The starting design is a 67-residue helical minibinder that lays its second and third helices against a DUF779 domain-containing protein from an unclassified Caudoviricetes virus.

Starting design: QSLLEIAKSPEPMADYVRNLAKEKGISLFLAFYEADDELMKEAQKKGLAKEAKKFMKKVYKEMFLNQ

Target: MTSNVTIEDRYRSALTEVRMNSDVLVFDNYPSCCGSCAGSEIEHENPDADYVYFINTQGRGLMFKDGEPYHFEDPEDMEPERPATNVYFSHSTLKAAGILRDAFVKFGLTVEWNGSDVKCVTLKF

In silico complex, binder last:
């Protein structure tokens, strides 16, 4: 089991769990220039929705090479610039944050979240 | 091209996912994730994210949970 399961496999399984088994919308690597812009766009199109997201700019984008996580600098030319150590997921509601946190734990990923609606769910690698 | 046009019924999307897996040499599951992710971003721009989510739940069930 563990010898064939990469960090990428765990991450994508966790996000698929959220997408397929809850009403939470997931926007990983959302194409926006900033987190506030991304949040406004998502909220505008999905009023009162449960969602989680992070942007793909400002060095926050996440990619994988050989199953290992990296950040990239340019969304138009994705290269593994540096190993990723943290991904900060913004959330619309406590429900969305909790479902995301639980999915990460289910698939064996390390996550920190203090239960607050103002702090990101932090995925750690 | 546009995944929104493919997302009219489950079988064309399932075909797209299978072809994506073959083209990229990746698992069917990883190809599904990529297609779902792309569709969700397209749909969000048109205010159709919830509809896309419902649709891809159907595709997922047919491709991986059907039995």
């Amino acid at each position: 089991m563990t010898s064939n399961v990469t960090i990428e496999d765990r991450y994508r399984s966790a996000l698929t769990e959220v997408r397929m088994n809850s009403d939470v919308l997931v926007f990983d690597n959302y194409p926006s220039c900033c987190g506030s812009c991304a949040g406004s766009e998502i909220e505008h199109e999905n009023p009162d929705a449960d969602y989680v997201y992070f942007i793909n700019t400002q060095g926050r984008g996440l990619m994988f090479k050989d199953g290992e996580p990296y950040h990239f600098e340019d969304p138009e030319d994705m290269e593994p610039e540096r190993p990723a150590t943290n991904v900060y997921f913004s959330h619309s509601t406590l429900k969305a944050a909790g479902i995301l946190r639980d999915a990460f734990v289910k698939f064996g990923l390390t996550v920190e979240w203090n239960g607050s609606d103002v702090k990101c769910v932090t995925l750690k690698f | 091209q546009s995944l929104l046009e493919i997302a009219k019924s489950p079988e064309p999307m399932a075909d797209y996912v299978r072809n994506l897996a073959k083209e990229k040499g990746i698992s069917l599951f990883l190809a599904f994730y990529e297609a779902d992710d792309e569709l969700m971003k397209e749909a969000q721009k048109k205010g159709l994210a919830k509809e896309a989510k419902k649709f891809m739940k159907k595709v997922y069930k047919e491709m991986f949970l059907n039995q």

On helix 2, F29, L30, F32 and Y33 cover the target helix running through R12 to M20, while D36 and D37 pair with target R19. Further along, M40, K41 and Q44 reach the target strand around F27 and neighbouring residues. Helix 3 adds A49, K53, K57 and Y60. All structures here are computer models, and every effect on binding is predicted from them, not measured.

The mutant M40->Q is predicted to underperform the starting design. Methionine rests against target F27, whereas glutamine finds no steady partner. Binder A49 shifts from target L25 to F27, but this apparently does not make up for the lost nonpolar contact.

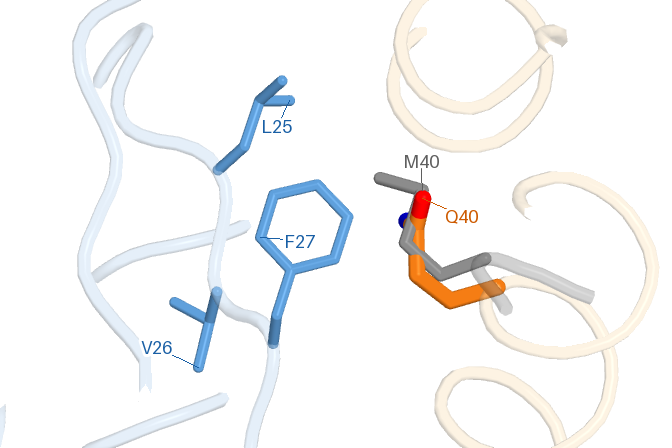
M40->Q near target L25, V26 and F27, with the old side chain gray, the new one orange and target residues blue. In every panel, a dashed line is a polar contact in that particular model; some don't hold up in repeat predictions, and the text doesn't count them.

With F29->L and F32->W, the binder seems, in the model, to bind far less strongly. The original rings cover target R12, S13, T16 and M20. The mutant has no reliable pose, so the fault could lie with the smaller leucine, the bulkier tryptophan or both.

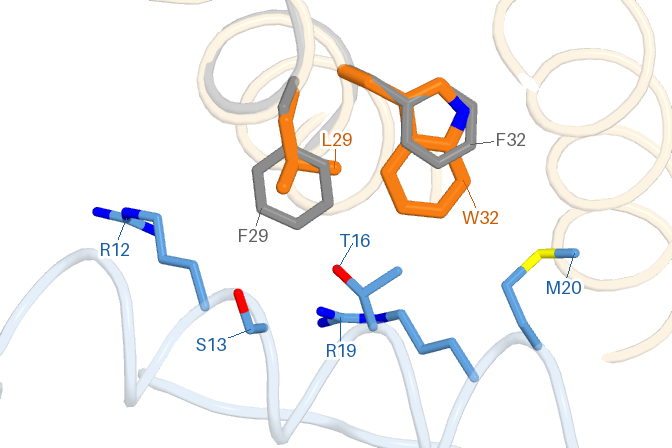
F29->L and F32->W beside target R12, S13, T16 and M20.

For L30->F, predicted binding improves. Leucine reaches only target R12, but phenylalanine also meets E8 and D9, and binder E34 gains a salt bridge to R12. A broad ring plausibly suits the carbon stems of these charged side chains. This mutant becomes the best design so far.

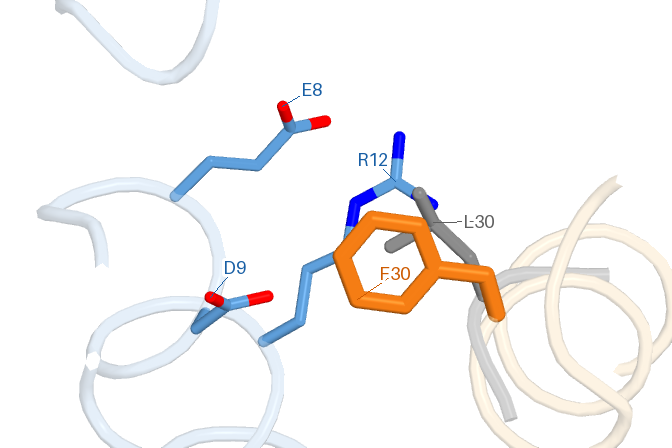
L30->F beside target E8, D9 and R12.

Were the binder to take on Q44->K and Y60->F, the expected result would be a large loss of binding. Q44 lies against target F27, Y30 and I42 and hydrogen-bonds to N46, while Y60 covers T16 and M20. No dependable pose emerges, though a charge may fit poorly in the largely nonpolar surroundings of Q44.

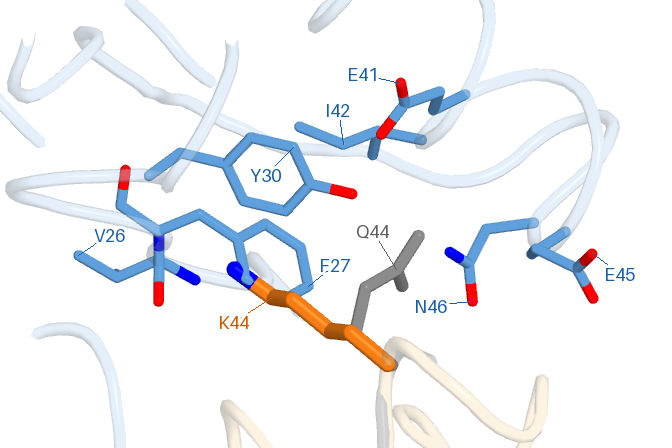
Q44->K, overlaid on the earlier pose, among target F27, Y30, I42 and N46.

The mutant F30->N with Y33->W should, by prediction, bind much less tightly than the best design so far. It removes the newly gained ring and the tyrosine hydroxyl that bonds to target D28. Either loss could matter, but the placement is too uncertain to say.

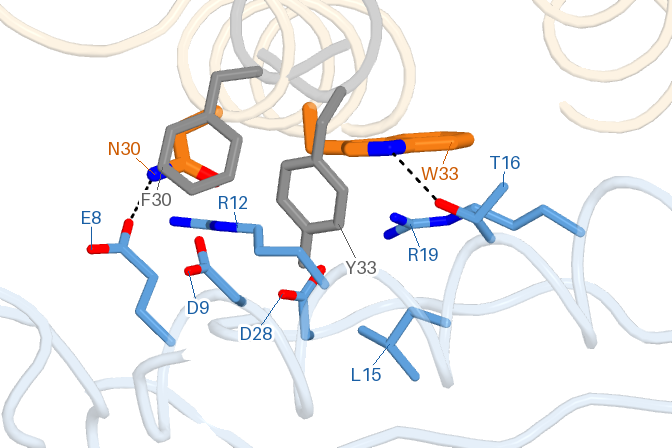
F30->N and Y33->W near target D9, R12, L15 and D28.

The pair F30->L and F32->W ranks below the best design so far in predicted binding. Leucine again touches only target R12, and the E34 salt bridge disappears. Tryptophan meets target T16 instead of M20, so both mutations disturb existing contacts.

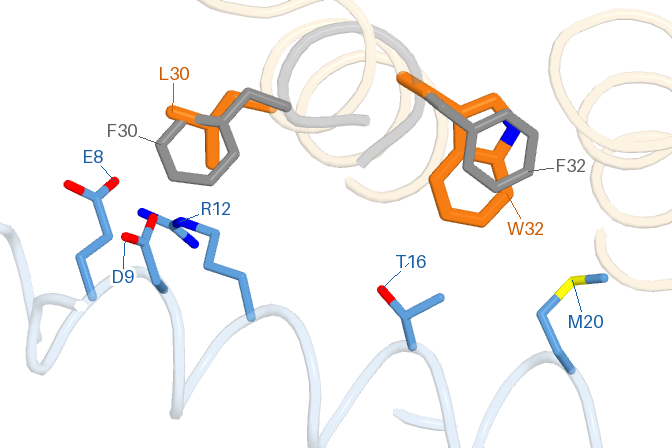
F30->L and F32->W with target E8, D9, R12, T16 and M20.

It appears that E34->I with K53->Y greatly weakens modelled binding. Isoleucine cannot pair with target R12, and tyrosine lacks the amine that K53 offers to the backbone of target R19, S22 and V24. The model cannot settle on a pose, leaving the cause open.

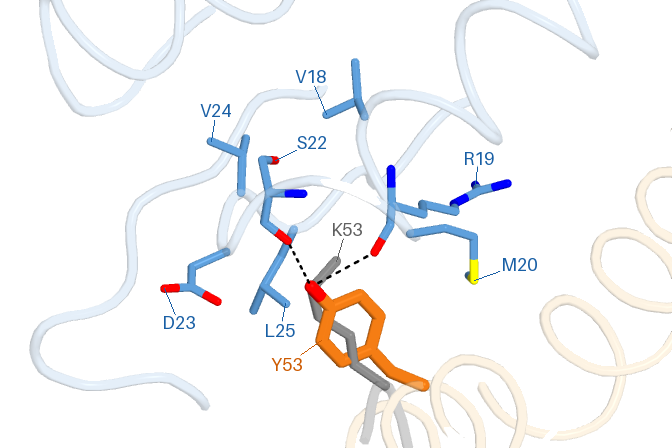
K53->Y beside target R19, S22, D23, V24 and L25.

For K53->R with K57->Y, predicted binding deteriorates sharply. K57 lies on target M20, bonds to the S22 backbone and pairs with D23. Two larger side chains may crowd this loop, although no trustworthy pose confirms it.

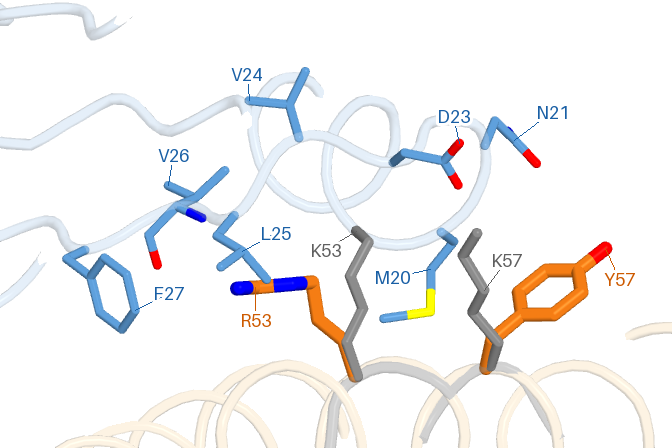
K53->R and K57->Y, overlaid on the earlier pose, near target M20, D23 and L25.

Introducing F30->V and F32->I is expected to cost binding. Valine keeps only target R12, isoleucine loses M20, and the salt bridges from E34 and K57 vanish. These short, branched side chains probably lack the reach of the rings.

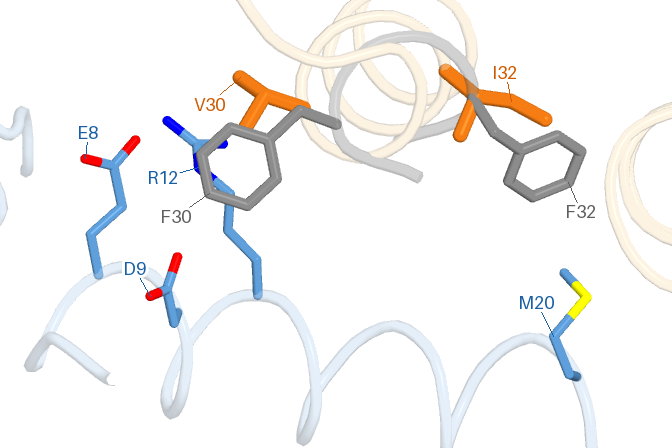
F30->V and F32->I near target E8, D9, R12 and M20.

The mutant M40->Q with K53->L is predicted to bind more tightly than the best design so far. L53 gives up the lysine's backbone hydrogen bonds and nestles against target R19, D23 and L25. Q40 only grazes target L25 and F27, while binder K41 gains a salt bridge to D28. Since M40->Q alone was unfavourable, leucine is the likelier source of the gain, though it is never tested alone. Both mutations are carried forward.

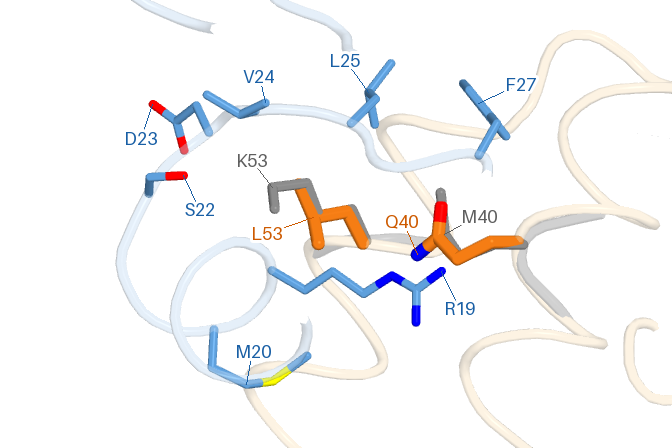
K53->L and M40->Q beside target R19, D23, L25 and F27.

In predicted binding, K57->R falls far short of the best design so far. Arginine keeps the contacts with target M20, S22 and D23 and even adds a hydrogen bond to the R19 backbone. The contacts do not explain the loss.

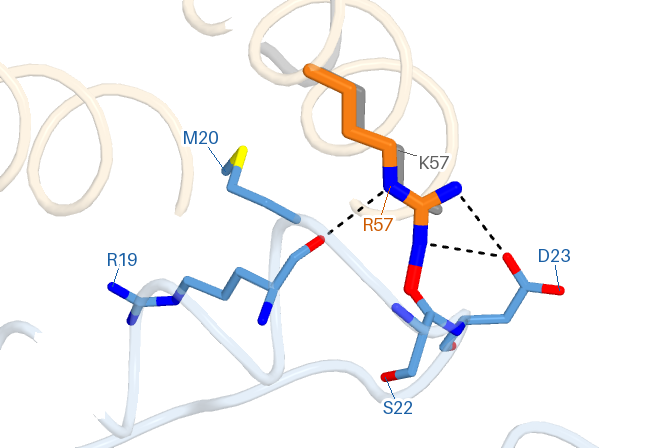
K57->R with target R19, M20, S22 and D23.

The mutant F29->T with F30->E seems to bind far more weakly in the model, and its position is unresolved. It strips both rings from the surface around target R12, and the glutamate might also be repelled by target E8 and D9.

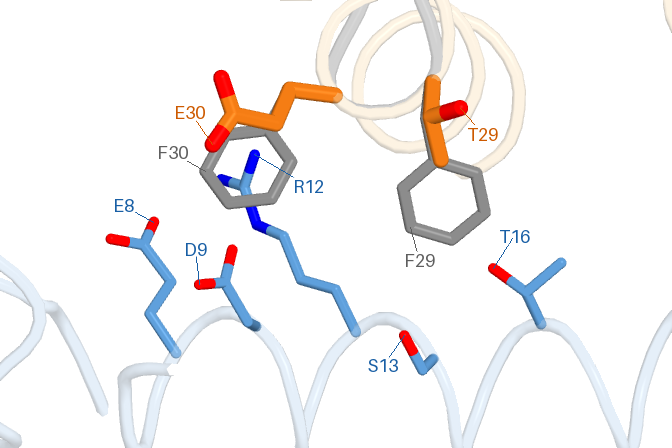
F29->T and F30->E, overlaid on the earlier pose, near target E8, D9, R12 and T16.

For A49->M with K50->R, computed binding drops steeply. Alanine fits against target L25 and F27, whereas methionine keeps only F27. Arginine, replacing a marginal lysine, bonds to the target P47 backbone, yet binder F29, Y33 and K41 all lose contacts. Added bulk at this end may shift the whole binder.

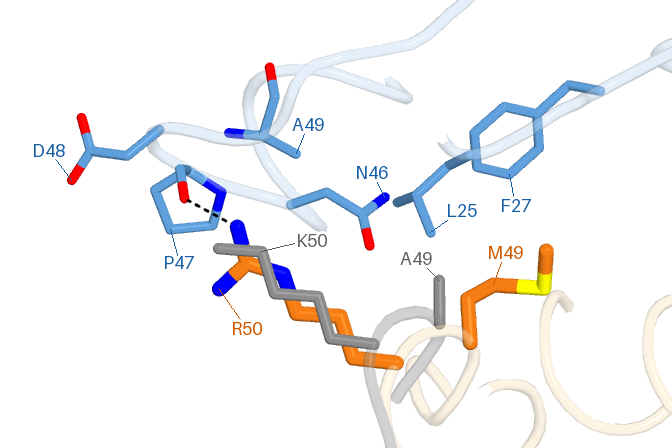
A49->M and K50->R near target L25, F27 and P47.

Were F30->L and Q44->L adopted, a large loss of binding would be expected. Position 30 again gives up target E8 and D9. L44 keeps the packing against target F27, Y30, I42 and E45 but cannot hydrogen-bond to N46 or the E41 backbone, which suggests that filling this pocket is not enough.

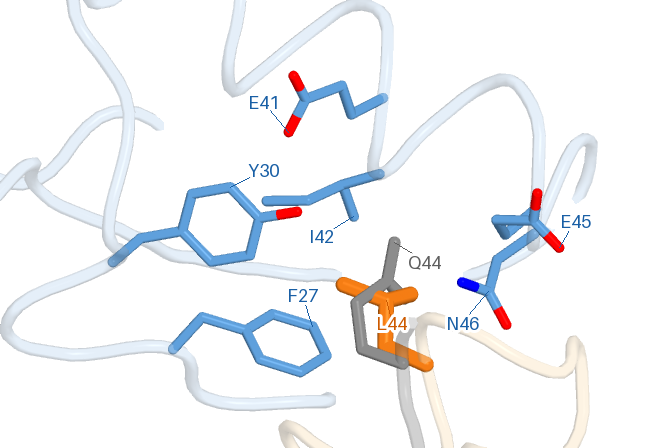
Q44->L among target F27, Y30, E41, I42, E45 and N46.

The mutant F30->Y with D36->Y should bind far less tightly, according to the model. It adds a hydroxyl near target E8 and D9 and puts a large ring where aspartate lightly touches R19 and M20. Without a credible pose, neither change can be singled out.

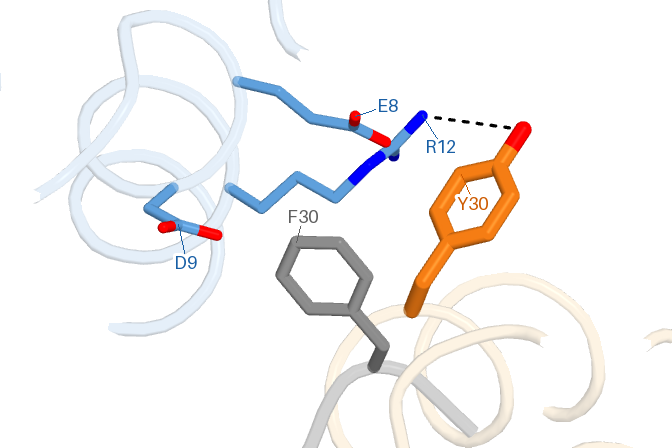
F30->Y beside target E8, D9 and R12.

The pair K50->D and K57->E is predicted to trail the best design so far by a wide margin, and docks in no convincing way. Both charges are reversed. Glutamate at 57 would face target D23, plausibly turning a salt bridge into a repulsion.

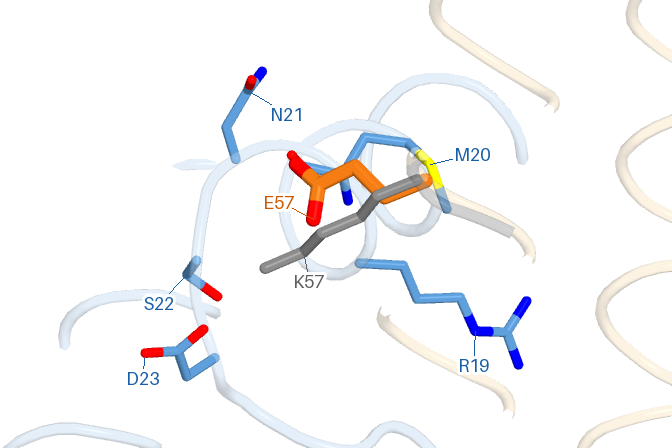
K57->E, overlaid on the earlier pose, near target M20, S22 and D23.

It seems that Q44->Y with M56->S binds much less strongly in the model. M56 only brushes target M20, whereas Q44 is closely surrounded. Tyrosine may be too large for that pocket, but there is no firm pose to check.

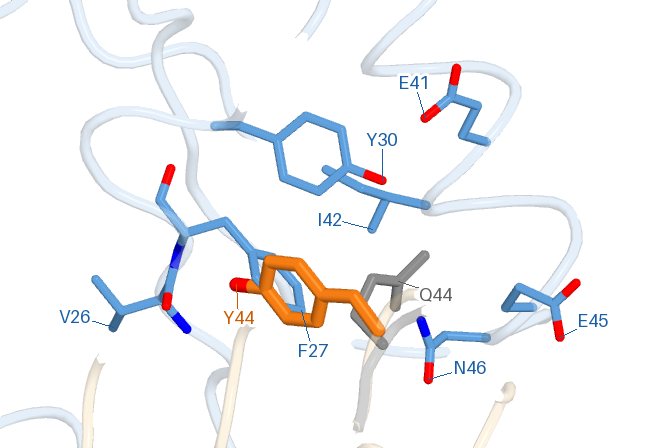
Q44->Y, overlaid on the earlier pose, among target F27, Y30, I42 and N46.

For E23->K with K41->L, predicted binding improves, and both mutations are kept. Binder position 23, on helix 1, makes no steady target contact with either side chain. L41 trades the lysine's polar bonds to target D28 for packing on F27, Y30 and P31. That nonpolar patch probably explains the gain, although an indirect contribution from K23 cannot be excluded.

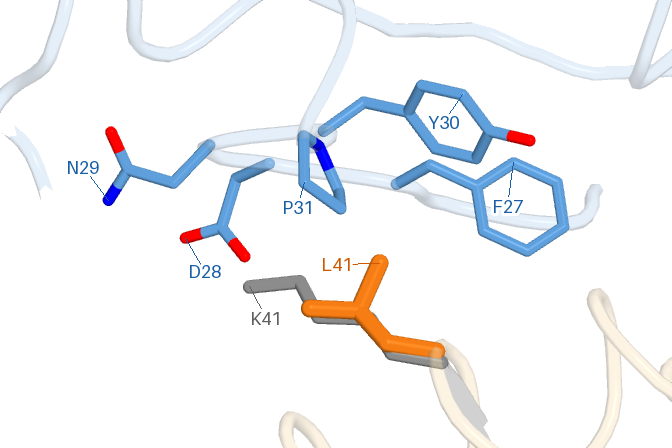
K41->L near target F27, D28, Y30 and P31.

This mutant is the best design overall. It carries E23->K, L30->F, M40->Q, K41->L and K53->L, has a confidently modelled interface, and is predicted to bind far better than the starting design.

Final design: QSLLEIAKSPEPMADYVRNLAKKKGISLFFAFYEADDELQLEAQKKGLAKEALKFMKKVYKEMFLNQ

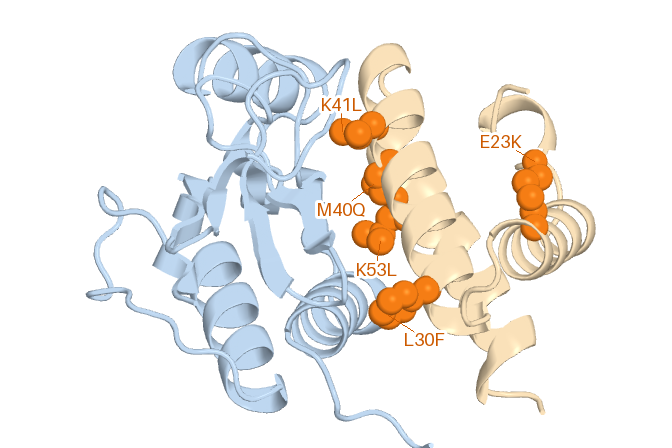
The final complex, with the target pale blue, the binder pale orange and the side chains that differ from the start as orange spheres.

Against this target, the predictions favour aromatic cover along the helix from target E8 to M20. Phenylalanines at binder positions 29, 30 and 32 and tyrosines at 33 and 60 provide it, with F30 supported by a single mutation and the others by paired changes only. Acidic side chains at 34, 36 and 37 complement target R12 and R19. Around target L25, F27, Y30 and P31, the models prefer nonpolar packing from leucines at 41 and 53, even at the price of hydrogen bonds, alongside a small alanine at 49. Polar side chains remain favoured at 44, where glutamine both packs and hydrogen-bonds, and at 57, where lysine pairs with target D23 and even arginine fares poorly. The predictions argue against shrinking the aromatic residues, adding bulk at 44 or 49, and placing acids opposite target E8, D9 or D23, although most of these warnings rest on double mutants.